Student: Which surface of acyl-coenzyme A thioesterase 13, from Pentapetalae, does this minibinder cover?

Tutor: A patch where helices lie beside strands, bordered by loops. Every structure and every effect on binding here is a computer's prediction, not a measurement.

Student: The target reads: MEDDIPQKARKLLEGLSKGLGHELEAVTLEGMQVELAQKGLIRCNFVIPKHLSDQDGNWQAGAIAVLVDNVGAAAIFSSFGHLKASVAFDISYYSTAKIQEEVEIEAKVAGHKGKLASVVVKIKKKDSGEMIAMGKQWMTSVNVPQLSRL

The starting binder reads: MRLRFDSFREYLRLVLQFLFEYSDRYGINTKSSETNDDDPPLRVRITPLGDGSVEVVIVLGDRVIRFLLR

Predicted complex (target, then binder):
Amino acid sequence: MEDDIPQKARKLLEGLSKGLGHELEAVTLEGMQVELAQKGLIRCNFVIPKHLSDQDGNWQAGAIAVLVDNVGAAAIFSSFGHLKASVAFDISYYSTAKIQEEVEIEAKVAGHKGKLASVVVKIKKKDSGEMIAMGKQWMTSVNVPQLSRL
Amino acid sequence: MRLRFDSFREYLRLVLQFLFEYSDRYGINTKSSETNDDDPPLRVRITPLGDGSVEVVIVLGDRVIRFLLR
């Protein structure tokens, strides 16, 4: 019986991590391994490939941001059992990592205020614990006024 | 009434693609700098506004770059 919401969140990320298609998520997340999936907590490992690095061998800011977005959304899903609408996204970059370095991405639901839930995503070098980036995403569990036509 | 996930997500994807494709061209990078501990060298914030537009704020050191997407 499939009642395990965290396992569904893992499966969603694993699908994206197989690199299917040519969309931004597929290119960016290919090869990511889900280490842990629990209610409100997702942890992944990722080895930085050459195609996501700049000419100096540093992991691109856009690739980091895509991980924050997707792993953060998966953590929200792992708590609430459905995707929610994003209403804010914030990322701070402290350093970077090189081609072939391994990083840890950990997304943890930080709490909620009314219907608004928040997640914090931390990306660190796995060997040293050095902070690479920290992201925050706010998502709502109810319908927010529509931003596009029905 | 519902929020269409696609609308904000589409704007978010455009910003993420911009960061992916153009960060080197515009000097946006994630390398550490001489900034103090309270200020990360690069920060990106994406927020919907009440009029249906999306505000993108990029803070790079002491510079602030703003975009409005409609």
């Amino acid at each position: 019986m499939e009642d395990d919401i965290p396992q569904k969140a893992r499966k969603l990320l694993e699908g994206l991590s197989k690199g299917l298609g040519h969309e931004l998520e597929a290119v960016t997340l290919e090869g990511m391994q889900v280490e842990l999936a629990q209610k409100g907590l997702i942890r992944c490992n990722f080895v930085i490939p050459k195609h996501l690095s700049d000419q100096d061998g540093n992991w691109q800011a856009g690739a980091i941001a895509v991980l924050v977005d997707n792993v953060g959304a998966a953590a929200i899903f792992s708590s609430f059992g459905h995707l929610k609408a994003s209403v804010a996204f914030d990322i701070s970059y402290y350093s970077t990592a090189k081609i072939q370095e391994e990083v840890e991405i950990e997304a943890k639901v930080a709490g909620h205020k009314g219907k608004l839930a928040s997640v914090v995503v931390k990306i660190k070098k796995k060997d040293s614990g050095e902070m690479i980036a920290m992201g925050k995403q706010w998502m709502t569990s109810v319908n927010v006024p529509q931003l596009s036509r029905l | 009434m519902r929020l269409r996930f696609d609308s904000f997500r589409e704007y978010l994807r455009l910003v993420l693609q911009f960061l992916f494709e153009y960060s080197d061209r515009y000097g946006i990078n994630t390398k550490s700098s001489e900034t103090n501990d309270d200020d990360p060298p690069l920060r990106v914030r994406i927020t919907p506004l009440g009029d249906g537009s999306v505000e993108v704020v990029i803070v790079l050191g002491d510079r602030v770059i703003r975009f409005l997407l409609r």

Is the effect of glutamate in place of the binder's Leu19 on affinity positive, negative, or null?

Tutor: Negative, by prediction. The mutation puts a charge on the binder's helix, but neither version has a dependable placement on the target, so the comparison is uncertain and no contact explains it.

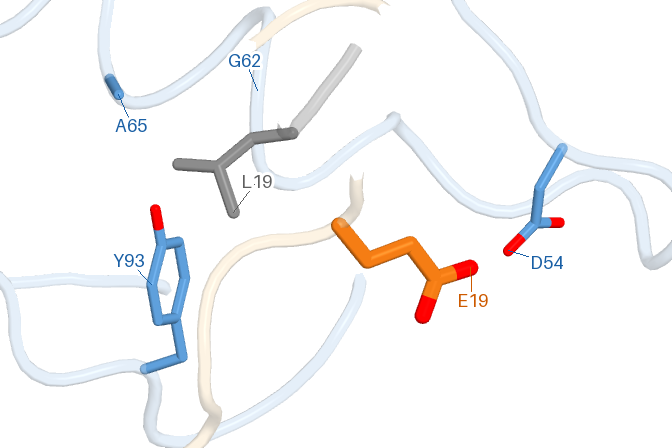
Glutamate in place of Leu19 near target Gly62, Ala65 and Tyr93, with the old side chain gray, the new one orange and target residues blue. In every panel, a dashed line is a polar contact in that particular model; the discussion ignores those that don't recur across predictions.

Student: Choose one label for leucine in place of Arg2, tyrosine in place of Arg45 and phenylalanine in place of Gly52: beneficial, detrimental, or neutral.

Tutor: Detrimental, as computed. Two loop positions and a strand position become more hydrophobic, but this design also finds no clear docking, so the reason is unknown. The start remains the incumbent, our best so far.

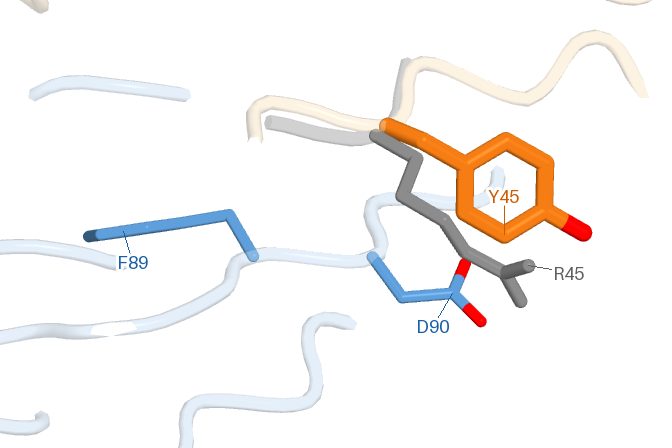
Tyrosine in place of Arg45, with target Phe89 and Asp90.

Student: I'm worried arginine in place of Leu12 and tyrosine in place of Pro48 might wreck binding. Should I be?

Tutor: No, they are predicted to enhance it, and a defined complex appears. On the helix, Arg12 forms a salt bridge with target Asp69. On the strand, Tyr48 rests against target Val87 and hydrogen-bonds to it, backbone to backbone. Proline lacks an amide hydrogen, so replacing it may help the strands pair, though the mutations share the credit. This becomes the incumbent.

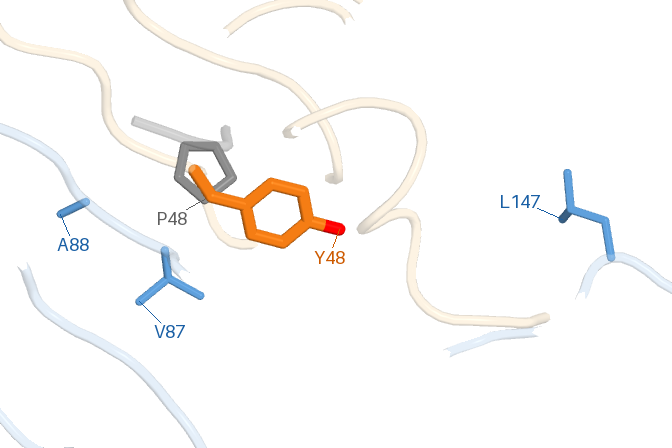
Tyrosine in place of Pro48, with target Val87 and Ala88.

Student: Are phenylalanine in place of Leu19, alanine in place of Phe20 and proline in place of Tyr26 harmful or helpful to the complex?

Tutor: Harmful in the model, which can no longer place the binder reliably. Leu19 touches target Ala61 in the incumbent, while Phe20 nestles among target Leu24, Gln60, Gly62 and Ala63. Alanine cannot fill that space, a plausible cause, but the bulkier residue 19 or the stiffened loop could contribute.

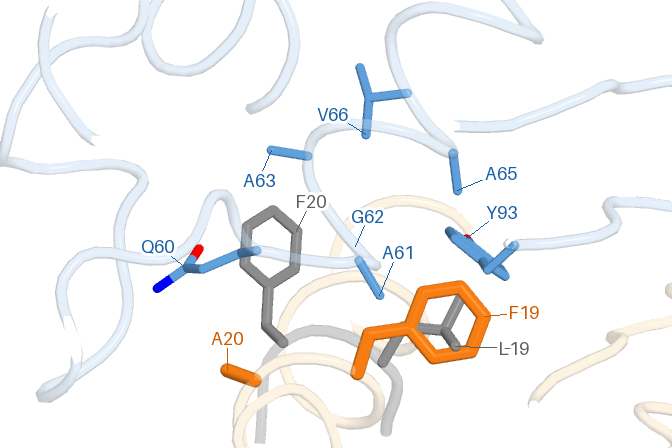
Alanine in place of Phe20 and phenylalanine in place of Leu19, with target Gln60, Ala61, Gly62 and Ala63.

Student: I was wondering whether methionine in place of Leu3, glutamate in place of Arg43 and leucine in place of Arg45 make this a weaker binder.

Tutor: Yes, a weaker binder is predicted, with no settled docking. Leu3 has no lasting contact to lose, but Arg43 forms a salt bridge with target Asp90 and Arg45 lies against it. Removing both positive charges beside that acid may be the cost, though no single mutation can be blamed.

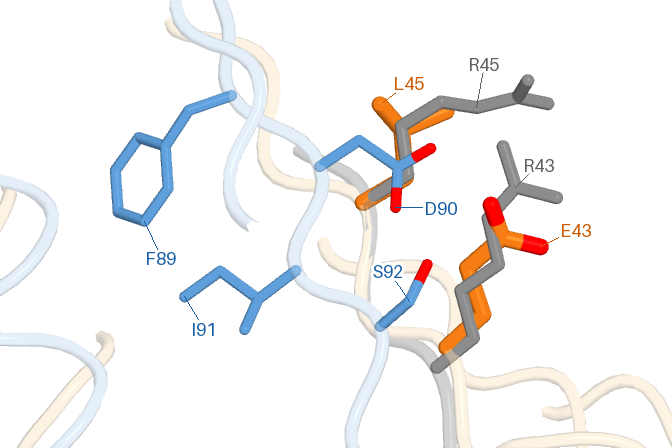
Glutamate in place of Arg43 and leucine in place of Arg45, with target Asp90 and Ser92.

Student: Will lysine in place of Leu16 and lysine in place of Tyr26 let the binder engage the target more strongly?

Tutor: No, less strongly by prediction, and the placement becomes uncertain. Leu16 sits against target Leu24, Ala65 and Val66, a greasy patch where a charge is probably costly to bury. Tyr26 has no persistent target contact, though its mutation may matter too.

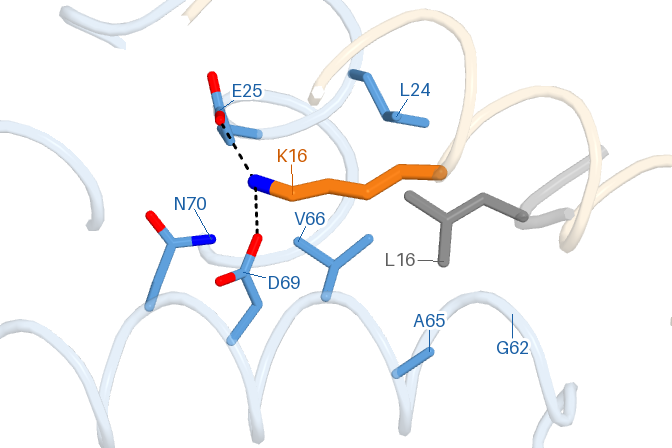
Lysine in place of Leu16, with target Leu24, Ala65 and Val66.

Student: Is the effect of lysine in place of Ser33 and alanine in place of Glu34 positive, negative, or null?

Tutor: Essentially null, as modelled. Neither original loop residue holds the target, and nor does Lys33. The binder shifts, Ala34 meets target Tyr94 and binder Arg9 hydrogen-bonds to target His22, but these additions bring no evident gain. The incumbent stays.

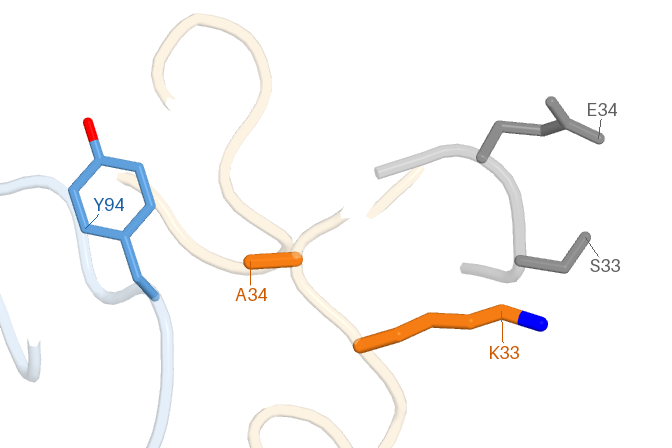
Lysine in place of Ser33 and alanine in place of Glu34, with target Tyr94.

Student: Choose a label for tryptophan in place of Arg12, lysine in place of Ser33 and glutamate in place of Arg43: beneficial, detrimental, or neutral.

Tutor: Beneficial, with a large predicted gain. Trp12 gives up arginine's salt bridge but hydrogen-bonds to the same target Asp69, while its ring lies against that residue, Ala65 and Phe89. An indole suits such a mixed site, offering both a broad nonpolar face and a hydrogen-bond donor. As the binder shifts, its Arg9 takes over the salt bridge and its Phe8 reaches target Ala88 and Phe89, although binder Leu16 leaves target Leu24.

Lys33 has no stable contact, and Glu43 trades a salt bridge for a like charge beside target Asp90. Tryptophan therefore seems the likeliest contributor, but it is never tested alone. All three enter the new incumbent.

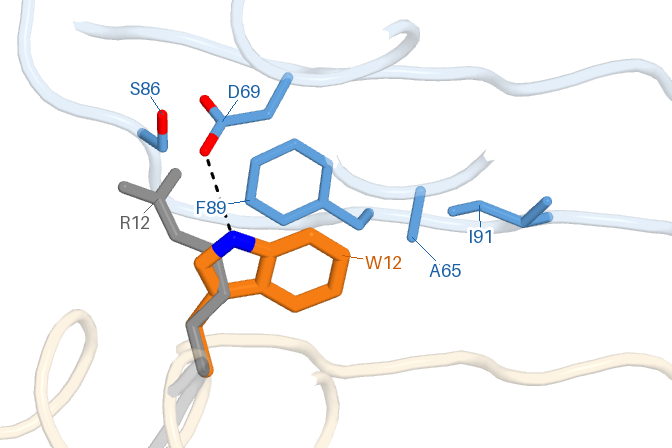
Tryptophan in place of Arg12, with target Ala65, Asp69 and Phe89.

Student: Should I worry that tyrosine in place of Phe8, phenylalanine in place of Leu16 and arginine in place of Lys31 might wreck binding?

Tutor: Yes, binding is predicted to worsen sharply. Phe8 spans target Ser86 through Phe89, whereas Tyr8 slides toward target Ala85 and hydrogen-bonds to the backbone of Ser86. Phe16 touches more of the target than leucine does, and Arg31 grazes a target loop, but binder Phe5 loses target Val87 and Thr140. The larger side chains may push the helix out of its seat.

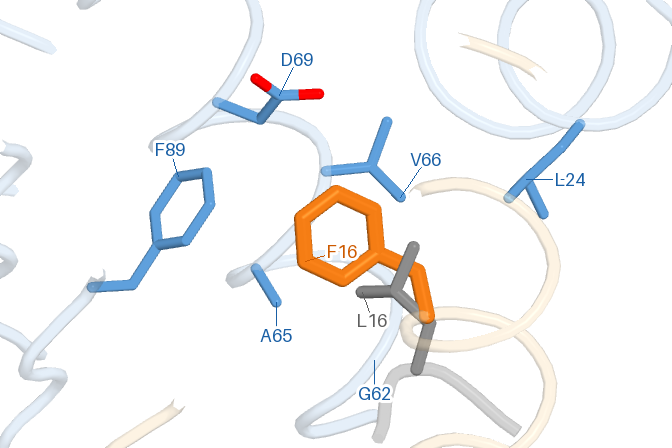
Phenylalanine in place of Leu16, with target Leu24, Ala65, Val66 and Phe89.

Student: Are proline in place of Phe8 and valine in place of Thr30 harmful or helpful?

Tutor: Very harmful in the prediction, leaving no trustworthy docking. Proline removes the ring lying along the target strand and may distort the helix. Thr30 hydrogen-bonds to the backbone of target Tyr94 and Ser95, and valine, though similar in shape, has no hydroxyl to offer. Either loss could matter.

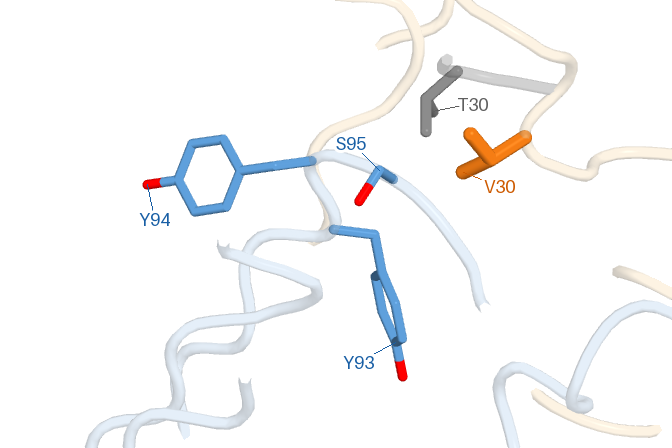
Valine in place of Thr30, overlaid on the incumbent's pose, with target Tyr94 and Ser95.

Student: Might you tell me if glycine in place of Ser32 makes this a weaker binder?

Tutor: Not weaker, just about equivalent as computed. Ser32 has no regular partner, and Gly32 only brushes target Tyr94. Binder Thr30 loses its hydrogen bond to that tyrosine's backbone, which suggests the bond is dispensable. The incumbent is unchanged.

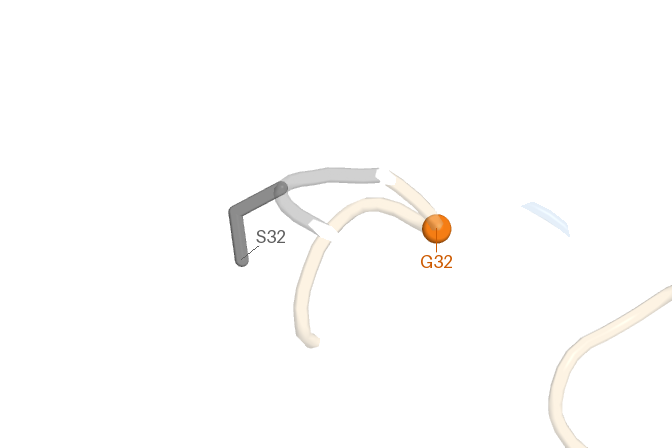
Glycine in place of Ser32, with no target residue close enough to draw.

Student: Will alanine in place of Phe8 and glutamate in place of Lys31 let the binder engage more strongly?

Tutor: No, far less strongly, the model says. Ala8 keeps none of the ring's contacts, and Glu31 merely skims the target around Asp56 and Thr96. The binder moves, its Phe5 again leaving target Val87 and Thr140. Every design replacing Phe8 fares much worse, which points to that ring as an anchor, although each carries other mutations.

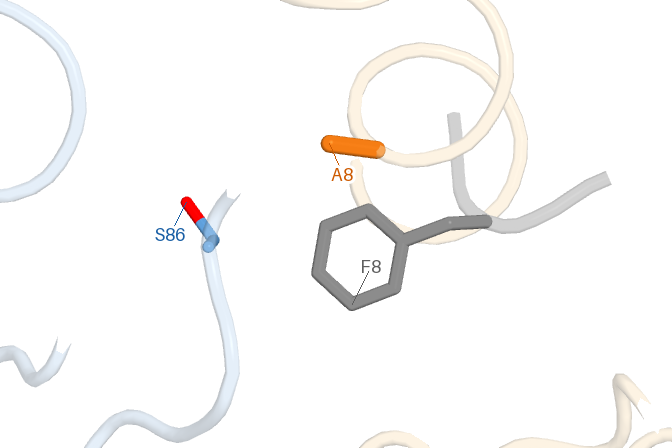
Alanine in place of Phe8, with target Ser86.

Student: Is the effect of tyrosine in place of Phe20 positive, negative, or null?

Tutor: Strongly negative by prediction, and the binder's position is no longer well defined. Only a hydroxyl is added to the ring that fits among target Leu24, Gln60, Gly62 and Ala63. Taken with the earlier alanine design, this suggests a snug site that needs filling but tolerates no extra polar bulk.

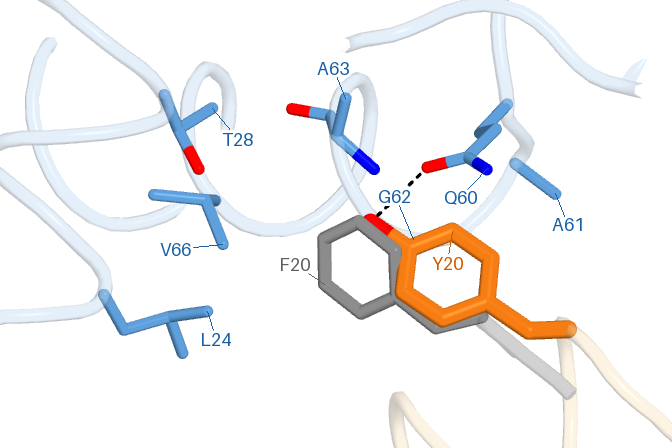
Tyrosine in place of Phe20, with target Leu24, Gln60, Gly62 and Ala63.

Student: Choose one label for threonine in place of Arg13: beneficial, detrimental, or neutral.

Tutor: Detrimental, and by a wide computed margin, with no reliable docking left. Arg13 reaches from the helix to form a salt bridge with target Glu25. Threonine is short, uncharged and less comfortable in a helix, so it probably sacrifices that link and perhaps some helical stability.

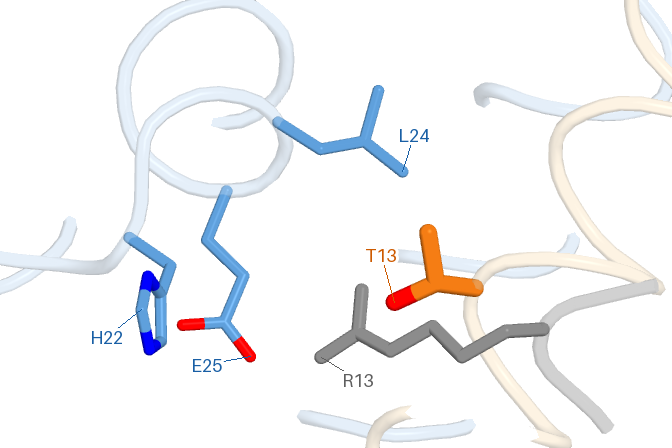
Threonine in place of Arg13, with target Leu24 and Glu25.

Student: I'm worried phenylalanine in place of Tyr48 might wreck binding. Should I be?

Tutor: Yes, it is predicted to worsen greatly. Phe48 keeps the backbone bond and packing with target Val87, and even adds target Ser86 and Phe89. But the binder shifts: its Phe5 loses target Val87 and Thr140, and its Phe8 loses target Ala88. The tyrosine hydroxyl has no evident target partner, so the contacts do not explain why removing it causes this.

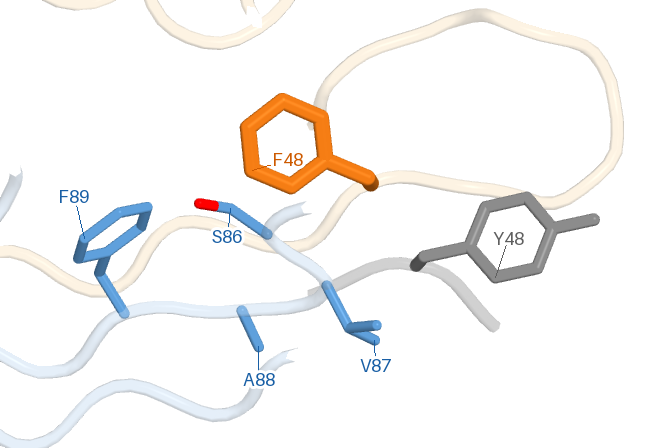
Phenylalanine in place of Tyr48, with target Ser86, Val87 and Phe89.

Student: Is leucine in place of Pro41 harmful or helpful to the complex?

Tutor: Helpful, according to the prediction. Pro41 hardly reaches target Tyr93, whereas Leu41 forms a backbone hydrogen bond with it and leans on target Tyr94. Restoring an amide hydrogen probably extends the strand pairing. Binder Trp12 loses its packing against target Asp69, and binder Thr30 its bond to target Tyr94, yet this becomes the incumbent.

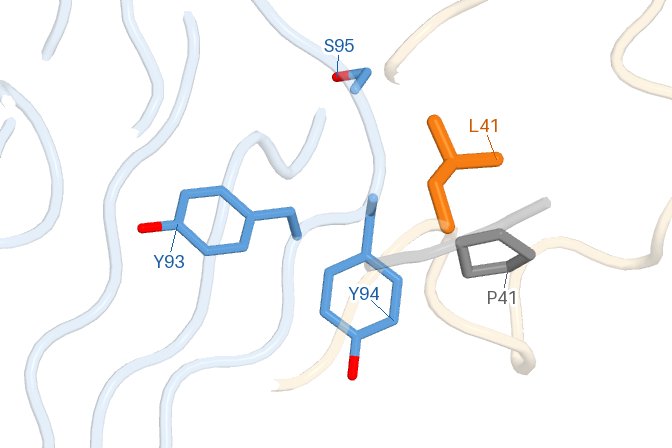
Leucine in place of Pro41, with target Tyr93 and Tyr94.

Student: I was wondering whether alanine in place of Arg9 and arginine in place of Glu43 make this a weaker binder.

Tutor: Not weaker, just roughly equivalent in the model. Ala9 gives up the salt bridge to target Asp69 and the hydrogen bond to target Ser86, while Arg43 turns a like-charge encounter with target Asp90 into a salt bridge. The loss and gain may cancel, or neither may matter much. The incumbent stands.

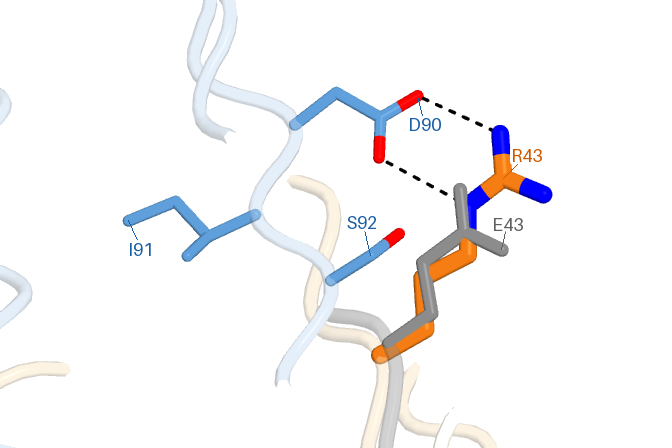
Arginine in place of Glu43, with target Asp90 and Ser92.

Student: Which design is best overall?

Tutor: The one carrying Trp12, Lys33, Leu41, Glu43 and Tyr48, predicted to bind far better than the start and with a confidently modelled interface: MRLRFDSFREYWRLVLQFLFEYSDRYGINTKSKETNDDDPLLEVRITYLGDGSVEVVIVLGDRVIRFLLR

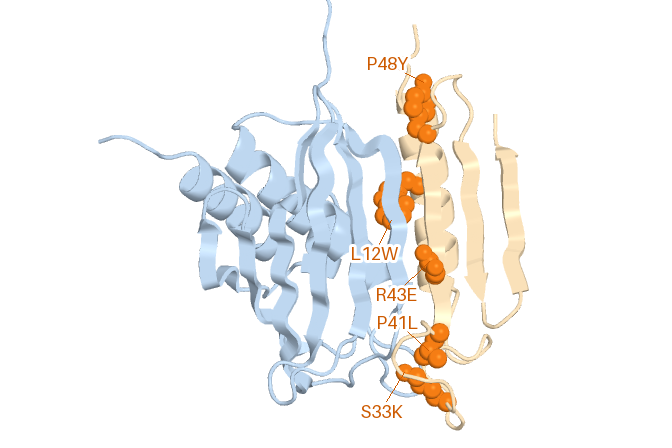
The whole final complex, with the target pale blue, the binder pale orange and side chains that differ from the start as orange spheres.

Student: So what does this target want from a binder?

Tutor: The predictions favor a strand and a helix working together. The binder's strand, from 41 to 48, pairs with the target's backbone from Tyr93 to Val87, and does best with leucine at 41 and tyrosine at 48.

On the helix, they favor phenylalanines at 5 and 8 over the target strand, tryptophan at 12 between target Ala65, Asp69 and Phe89, leucines at 16 and 19, and a closely fitting phenylalanine at 20. Arg13 supplies a positive charge for target Glu25. The charges at 9 and 43 are less settled, and the loop from 32 to 34 seems tolerant.

The predictions argue against proline at either end of the pairing strand, a charge at 16, and shrinking or adding a hydroxyl to the rings at 8 and 20, with the firmest evidence at 20. They also disfavor mutations that gain local contacts while unseating the helix.